The target was a peptidase A1 domain-containing protein from Poales.

Target sequence: MITEPDAPSFYFVGLVGLKVGGRNLSIPQTVFTKVGTIIDSGTVATYLPPTAYSALRDEFRRWMTRYRMRPPYAIFDTCYNFTGLNTTVIPIVTLEFSNGVAIDLPFYGIMYFIDPSMSQACLAFAATSEAGEFSIIGNVQQRSMEVVYDLERSMIGFSQDSC

Starting minibinder sequence: MDEETERVLRLIREGAKSGKARFRLTKRGDAYFLRIIANGRDAVAELESERAREEVIELLDEFAASYVVEIRDEEGRLIIYRRRN

Structure prediction before any mutation:
């Protein structure tokens, strides 16, 4: 008899803001606080409330106008073709948390490569289907974080991974 | 060239033989750090001069199958150099 794997844990994190290129996005705080954010290593991308996602995507796209967009891939609506380029410049994406920690994501936490040659990549974020759904920090973003579990309270703390 | 840089260059050569080394160059303020993950080793060295950085990059270009360099600037940009040999 195969036992079911453990259900994904519901660990809440206090996501309260986003920066692109070092500047805060204008997103009403109620967008983040209304339903909350969970961390889930079983999910690839980070899913944000639609208003927050649109703000992130629009500002990210404004920085990326010099690169050729390609068609969407799976859940990702913002994808680029970097073929033939040795150098790529993207804005730093920062996640801000209620405990005052700000996490600047590395390249592989901002972009998701969709091909083996690593020449095509998508912004590794998506919108939840509805504003009333939990936001989810996916495993692509978690790789740049030191994660601390508080199992008694189902709470998770973060620190910036260094170097 | 200092002793730590020499050690890192040797690890690059050893990692390049495996074909599976990962290389990450990080700029923090005016300091540069090279991290090498190869053959079960994880080495970090500060590259104290532009010349040391250039020599490390030249060695990576000569021997590594591929590598990625991430540089954060103070203007909110992440500069990614991708090299495939």
């Amino acid at each position: 008899m195969i036992t079911e794997p453990d259900a994904p844990s519901f660990y809440f994190v206090g996501l309260v803001g986003l920066k692109v290129g070092g500047r805060n996005l204008s997103i009403p705080q109620t967008v983040f606080t209304k339903v909350g954010t969970i961390i889930d290593s079983g999910t690839v991308a980070t899913y944000l409330p639609p208003t927050a996602y649109s703000a992130l995507r629009d500002e990210f796209r404004r920085w990326m106008t010099r690169y050729r967009m390609r068609p969407p891939y799976a859940i990702f609506d913002t994808c680029y073709n970097f073929t033939g380029l040795n150098t790529t410049v993207i804005p730093i994406v920062t996640l801000e948390f209620s405990n005052g920690v700000a996490i600047d994501l590395p390249f592989y936490g901002i972009m998701y490569f969709i091909d083996p040659s690593m020449s095509q990549a998508c912004l590794a974020f998506a919108a939840t289907s509805e504003a009333g759904e939990f936001s989810i920090i996916g495993n692509v973003q978690q790789r740049s974080m030191e994660v601390v579990y508080d199992l008694e309270r189902s709470m998770i703390g973060f620190s910036q991974d260094s170097c | 060239m200092d002793e730590e840089t020499e050690r890192v260059l040797r690890l690059i050569r050893e990692g390049a033989k495996s074909g599976k080394a990962r290389f990450r160059l990080t700029k923090r303020g005016d300091a540069y750090f090279l991290r090498i993950i190869a053959n079960g080793r994880d080495a970090v060295a500060e590259l104290e001069s532009e010349r040391a950085r250039e020599e490390v990059i030249e060695l990576l270009d000569e021997f590594a199958a591929s590598y990625v360099v991430e540089i954060r600037d103070e203007e909110g940009r992440l500069i990614i150099y991708r090299r495939r040999n």

All structures and outcomes described here were computed, not measured in an assay.

Mutant 1 introduced p.Glu70Leu and p.Ile80Met into the starting binder and was expected to reduce affinity. Glu70, on the binder's fourth strand, had rested against target Pro106 and Phe107 and hydrogen-bonded to the Phe107 backbone. Ile80, on the fifth, had paired its backbone with target Thr88 and packed against Ile90 and Phe107. Leucine cannot form a side-chain hydrogen bond and methionine is more flexible than isoleucine, but the mutant could not be placed reliably, and neither change could be singled out.

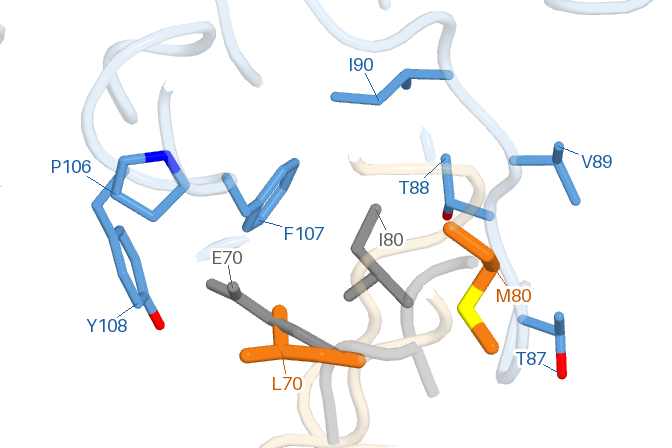
Substitutions p.Glu70Leu and p.Ile80Met laid onto the earlier pose near target Thr88, Ile90, Pro106 and Phe107, with old side chains gray, new ones orange and target residues blue. Here and below, any dashes link polar atoms that lie close in one sampled model; a bond that most other predictions lack is treated as absent in the text.

Mutant 2 carried p.Arg72Trp, and predicted binding was much stronger. On the fourth strand, Arg72 had touched target Ile92 and held Asp104 through a salt bridge and a hydrogen bond to its backbone. Tryptophan lay across Ile92, Asp104, Leu105 and Pro106, while binder Arg28 took over the salt bridge. The broad ring probably covered this largely nonpolar patch better without leaving Asp104 unpaired. This mutant became the current lead.

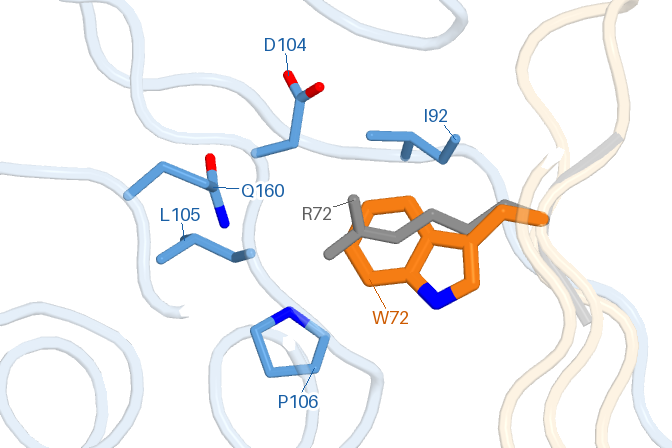
Substitution p.Arg72Trp beside target Ile92, Asp104, Leu105 and Pro106.

In mutant 3, with p.Trp72Arg and p.Arg77Asn, the modelled interface deteriorated. The restored arginine reclaimed target Asp104 from binder Arg28 but gave up Leu105 and Pro106. On the fifth strand, Arg77 had reached target Trp63 and Val89, whereas the shorter asparagine met only Val89. Removing the ring could account for the decline, so the cost of Asn77 remained uncertain.

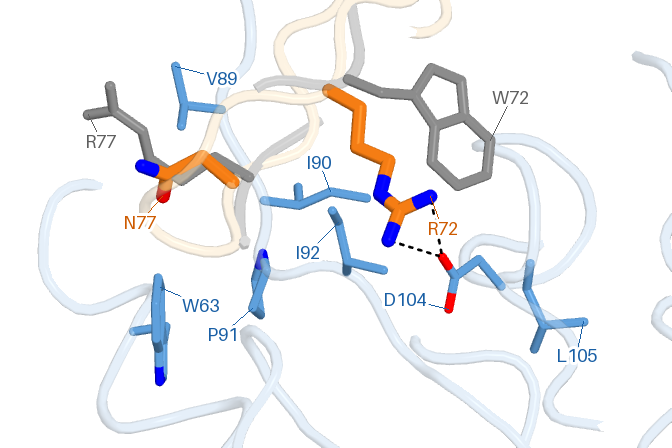
Substitutions p.Trp72Arg and p.Arg77Asn near target Trp63, Val89, Ile92 and Asp104.

Mutant 4 combined p.Arg51Glu with p.Ile79Thr and was expected to enhance affinity. Position 51, in the binder's second helix, had no persistent target contact with either charge. Threonine, which is β-branched like isoleucine and suits a strand, kept position 79 against target Val89. The contacts did not explain the gain, and both substitutions passed into the current lead.

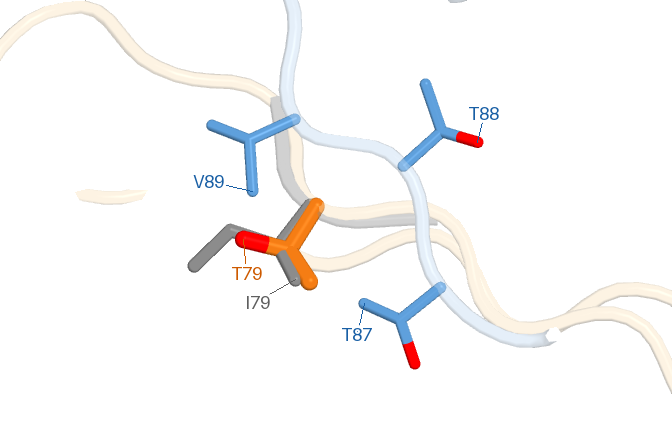
Substitution p.Ile79Thr beside target Thr87, Thr88 and Val89.

For mutant 5, p.Val44Pro with p.Ile80Val, predicted binding was weaker. Val44, on the binder's third strand, had leaned on target Cys163, a contact that proline lacked. Val80 retained the backbone bond to target Thr88 and the packing against Phe107. Elsewhere, binder Arg24, Phe33 and Leu78 lost target Tyr108, Ser162 and Pro106, respectively. Proline seemed the likelier cause, although this pair could not establish that.

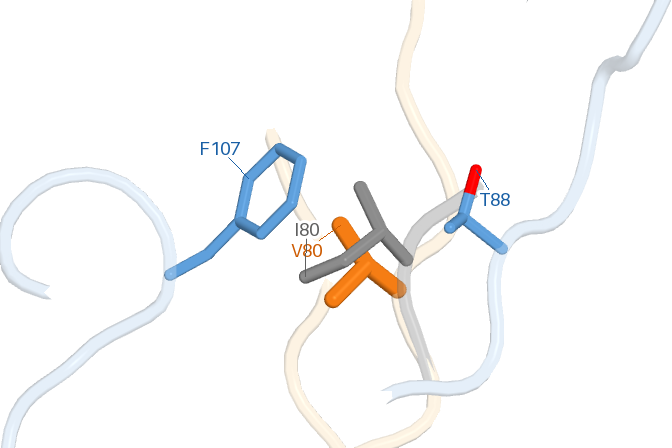
Substitution p.Ile80Val beside target Thr88 and Phe107.

Mutant 6 contained p.Arg35Glu and p.Arg82Val, and the modelled interface deteriorated sharply. Arg35, on the second strand, had only grazed target Cys163. Arg82, on the fifth, had paired its backbone with target Asn86 and rested on Met118. No dependable pose emerged, and either the charge reversal or the shorter reach of valine could have been responsible.

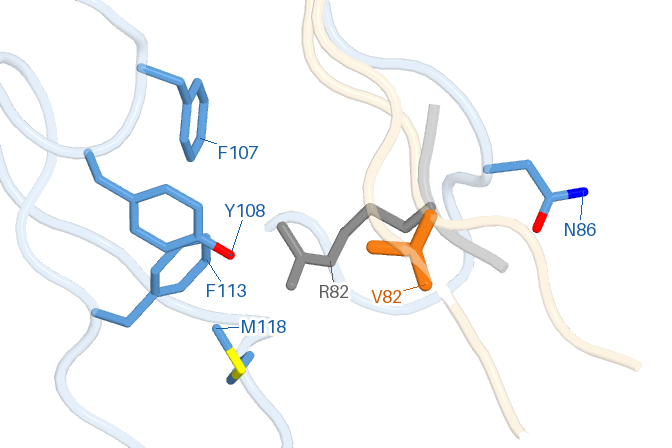
Substitution p.Arg82Val laid onto the earlier pose near target Asn86, Phe113 and Met118.

Mutant 7, p.Val44Pro alone, was expected to reduce affinity. Position 44 again lost target Cys163 and binder Phe33 lost Ser162, although binder Arg35 gained a salt bridge to Asp161. Proline lacks an amide hydrogen and may have distorted the strand. It was thus unfavorable even without Val80.

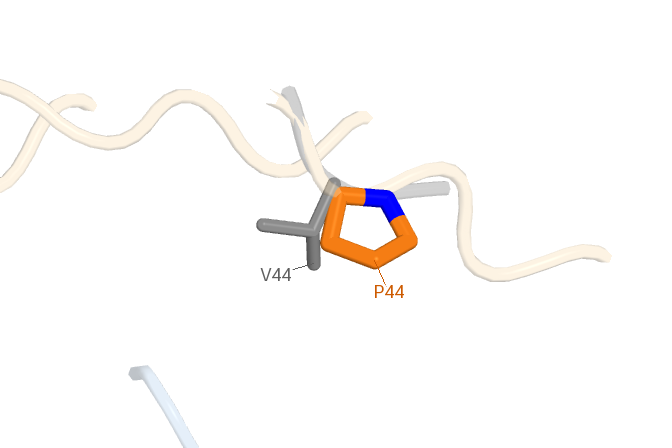
Substitution p.Val44Pro, with the old binder laid onto the new pose and no target residue close enough to be drawn.

With p.Ile80Asn and p.Tyr81Trp in mutant 8, predicted binding was far weaker. The binder adopted a different pose, in which Asn80 had none of isoleucine's contacts with target Thr88 and Phe107. Tyr81 had lain against target Asn86, but Trp81 met Asp161 instead. A polar amide probably suited the Phe107 surface poorly, though the larger ring may also have contributed.

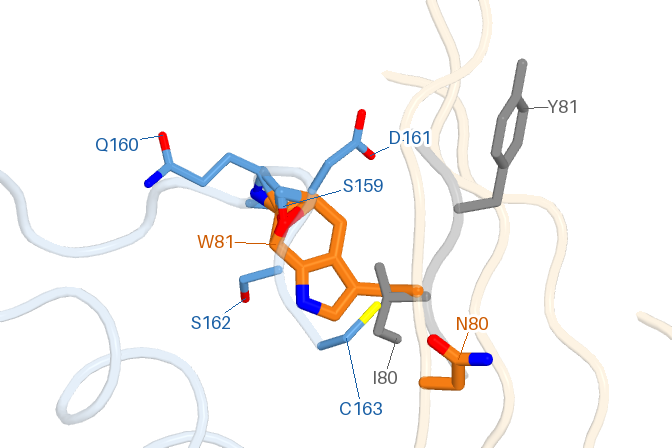
Substitutions p.Ile80Asn and p.Tyr81Trp, with the old binder laid onto the new pose, near target Ser159 to Cys163.

Mutant 9 carried p.Gly76Ile, which was expected to reduce affinity greatly. Gly76, at the start of the fifth strand, had formed a backbone hydrogen bond with target Ile92, close to the Gly21–Gly22 loop. The mutant had no reliable placement. A bulky, branched residue may have crowded that loop or disfavored a backbone shape accessible to glycine.

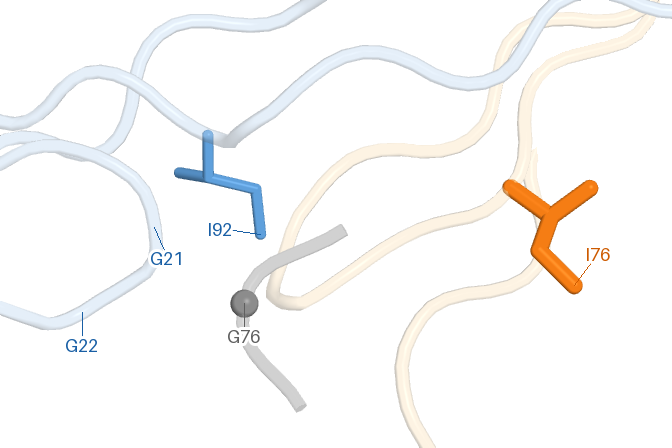
Substitution p.Gly76Ile laid onto the earlier pose near target Gly21, Gly22 and Ile92.

The substitutions in mutant 10 were p.Val44Glu and p.Arg84Phe, and the modelled interface deteriorated. Glu44 lost valine's contact with target Cys163. Arg84, in the binder's terminal loop, had hydrogen-bonded to the backbone of target Met118, which a phenyl ring cannot do, and Phe84 found no lasting partner. The two losses could not be weighed separately.

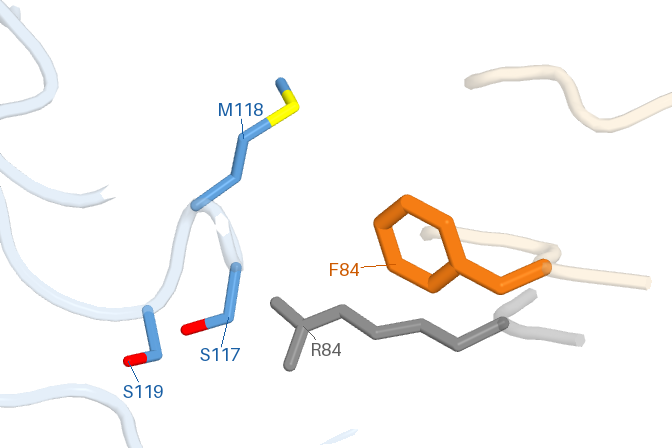
Substitution p.Arg84Phe near target Ser117, Met118 and Ser119.

In mutant 11, p.Ile80Ala made predicted binding much weaker. Isoleucine had packed against target Phe107 while its backbone paired with Thr88, and with alanine the complex could not be modelled with confidence. Alanine can form the same backbone bond, so the result suggested that the larger hydrophobic side chain, or its preference for strands, held the pairing in place.

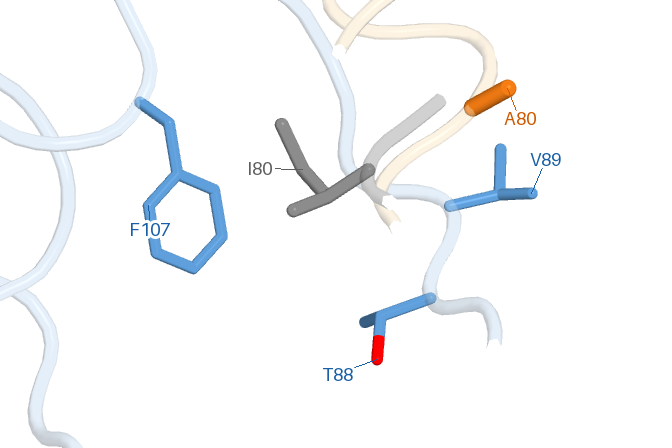
Substitution p.Ile80Ala laid onto the earlier pose near target Thr88, Val89 and Phe107.

Mutant 12 paired p.Arg53Ala with p.Trp72Tyr, and the modelled interface improved. Position 53, in the second helix, had no stable target contact before or after. Tyr72 kept tryptophan's packing against target Ile92 and Asp104, and traded that against Leu105 and Pro106 for a hydrogen bond to the Leu105 backbone. Binder Ile80 gained target Ile90, while binder Phe33 and Val44 left the target's C-terminus. A ring bearing a hydroxyl plausibly suited this mixed surface, but its effect was not isolated. Both substitutions joined the current lead.

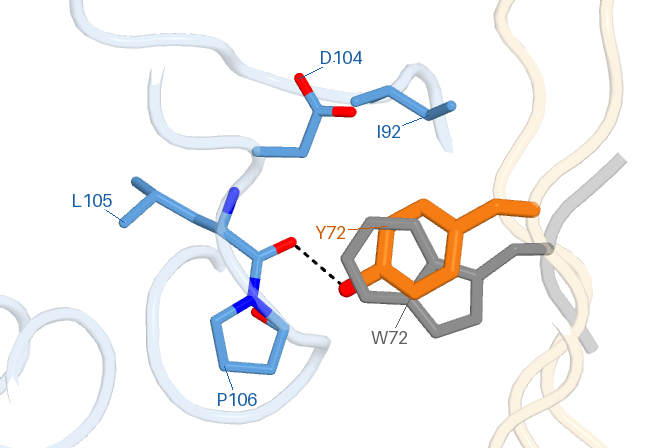
Substitution p.Trp72Tyr beside target Ile92, Asp104, Leu105 and Pro106.

Mutant 13, p.Gly76Ala with p.Leu78Val, was expected to reduce affinity. Ala76 kept the backbone bond to target Ile92 and touched Gly21. Val78, on the same strand, retained target Ile90 but fell short of Phe107, which leucine had reached. The pose shifted, and binder Tyr72 took over contacts with Pro106 and the Phe107 backbone from binder Glu70, while binder Arg28 lost its salt bridge. Crowding at position 76, poorer filling at 78, or both may have been responsible.

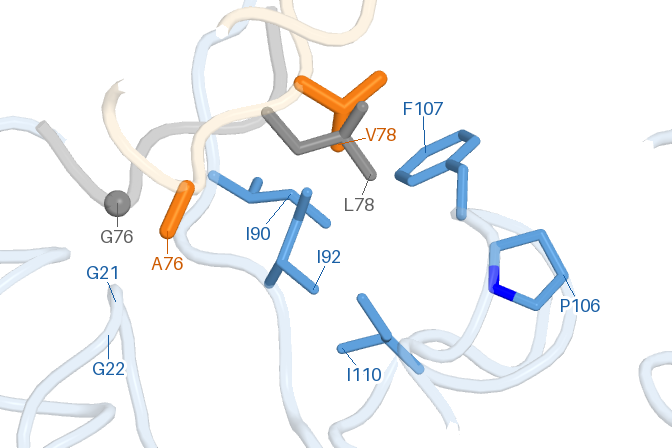
Substitutions p.Gly76Ala and p.Leu78Val near target Gly21, Ile90, Ile92 and Phe107.

For mutant 14, p.Arg84Trp, the modelled interface deteriorated markedly. Arginine had hydrogen-bonded to the backbones of target Ser117 and Met118 and packed against Met118, whereas tryptophan only brushed Met118. As the pose shifted, binder Glu70 lost target Pro106 and binder Arg82 lost its bond to Met118. As with Phe84, a rigid ring appeared unable to replace a flexible hydrogen-bond donor.

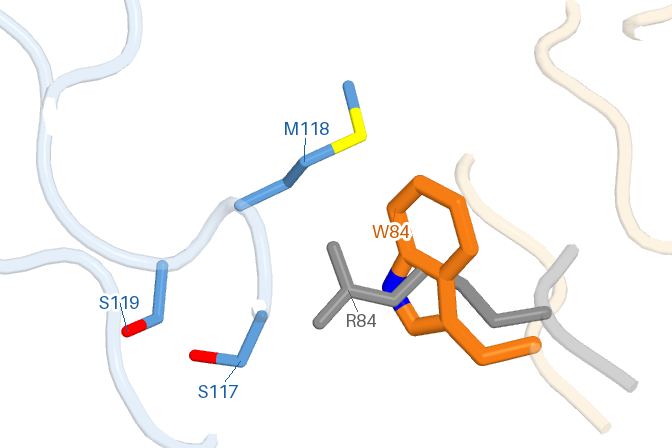
Substitution p.Arg84Trp near target Ser117, Met118 and Ser119.

Mutant 15 carried p.Gly40Glu, and predicted binding was essentially unchanged. Neither glycine nor glutamate at this binder loop position engaged the target consistently, so the added charge presumably had no partner. The current lead was retained.

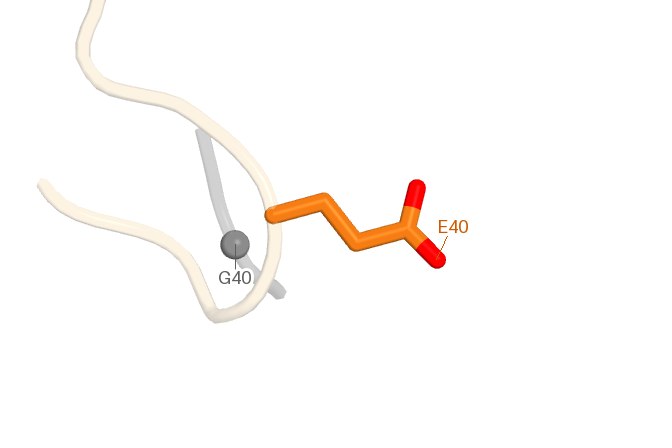
Substitution p.Gly40Glu, with no target residue close enough to be drawn.

In mutant 16, p.Gly40Thr was expected to leave affinity about the same. Threonine also made no sustained contact, suggesting that this loop position tolerated side chains without benefiting from them. It was not carried forward.

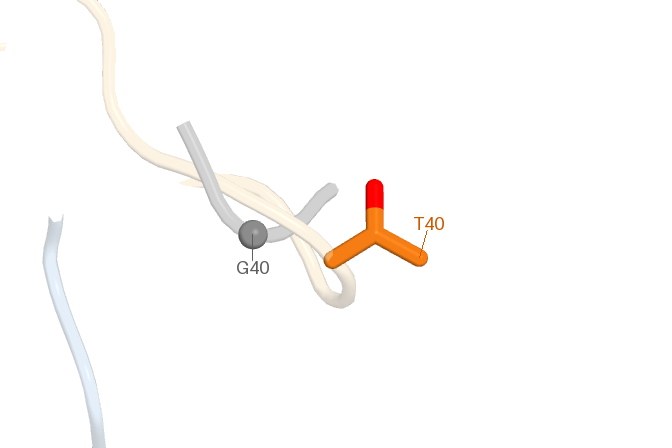
Substitution p.Gly40Thr, with no target residue near enough to appear.

Mutant 17 combined p.Arg35Ala with p.Ile80Glu, and predicted binding was far weaker. In the current lead, Arg35 lay against target Val147, and Ile80 against Ile90 and Phe107. No trustworthy pose was obtained. A carboxylate on that nonpolar patch would be costly, consistent with the other results at position 80, although truncating Arg35 may have added to the loss.

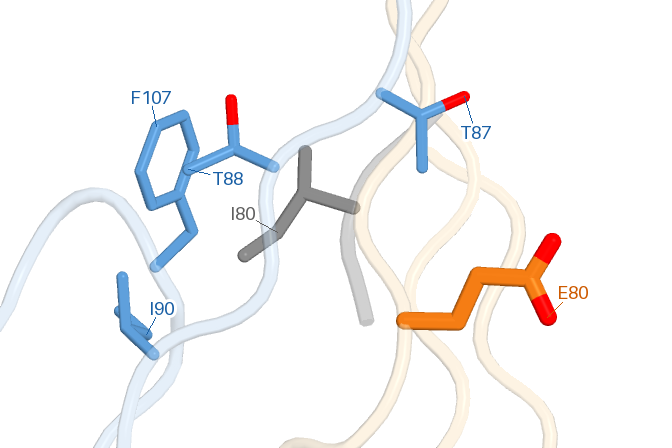
Substitution p.Ile80Glu laid onto the earlier pose near target Thr88, Ile90 and Phe107.

With p.Arg28His and p.Val44Met, mutant 18 was expected to reduce affinity substantially. Arg28, on the first strand, had supplied the salt bridge to target Asp104, and Val44 had come to rest on Leu151. Histidine is shorter and mostly neutral, and methionine may have been too long for its site. The mutant could not be positioned with confidence, and the causes remained unseparated.

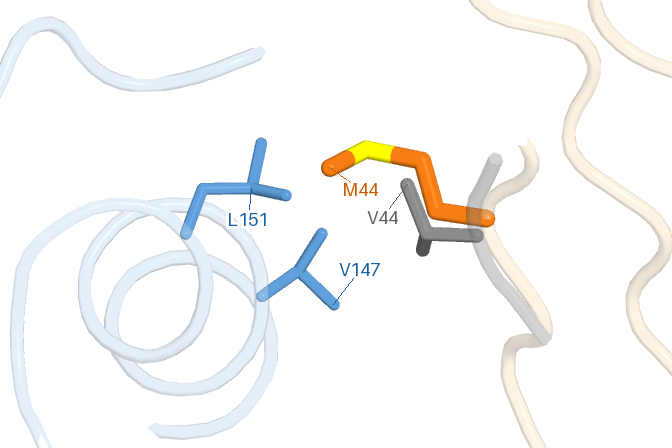
Substitution p.Val44Met laid onto the earlier pose near target Val147 and Leu151.

The best design overall was mutant 12, which differed from the start by p.Arg51Glu, p.Arg53Ala, p.Arg72Tyr and p.Ile79Thr. Its interface was modelled with confidence, and its predicted binding was far stronger than that of the starting binder.

Final sequence: MDEETERVLRLIREGAKSGKARFRLTKRGDAYFLRIIANGRDAVAELESEEAAEEVIELLDEFAASYVVEIYDEEGRLTIYRRRN

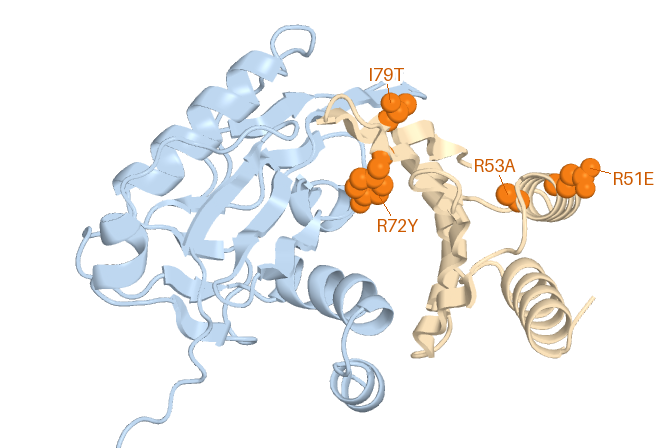
The whole final complex, with the target pale blue, the binder pale orange and the side chains that differ from the start as orange spheres.

The predictions favored a binder strand whose backbone, at positions 76, 78, 80 and 82, paired with target Ile92, Ile90, Thr88 and Asn86, respectively. Along it they preferred glycine at 76 and sizeable aliphatic residues, Leu78 and Ile80, against target Ile90 and Phe107. They also favored an aromatic ring at binder position 72 over target Ile92 and the Asp104–Pro106 loop, with binder Arg28 pairing with Asp104, and arginine at 84 bonding to the Ser117–Met118 backbone. Binder Glu70, Arg77, Arg82 and Arg35 supplied further contacts but were changed only in pairs, so their individual importance remained uncertain. The clearest changes to avoid in the binder were alanine at 80, isoleucine at 76, tryptophan at 84 and proline in place of Val44. Polar or charged residues at 80 also appeared unfavorable, though only in double mutants.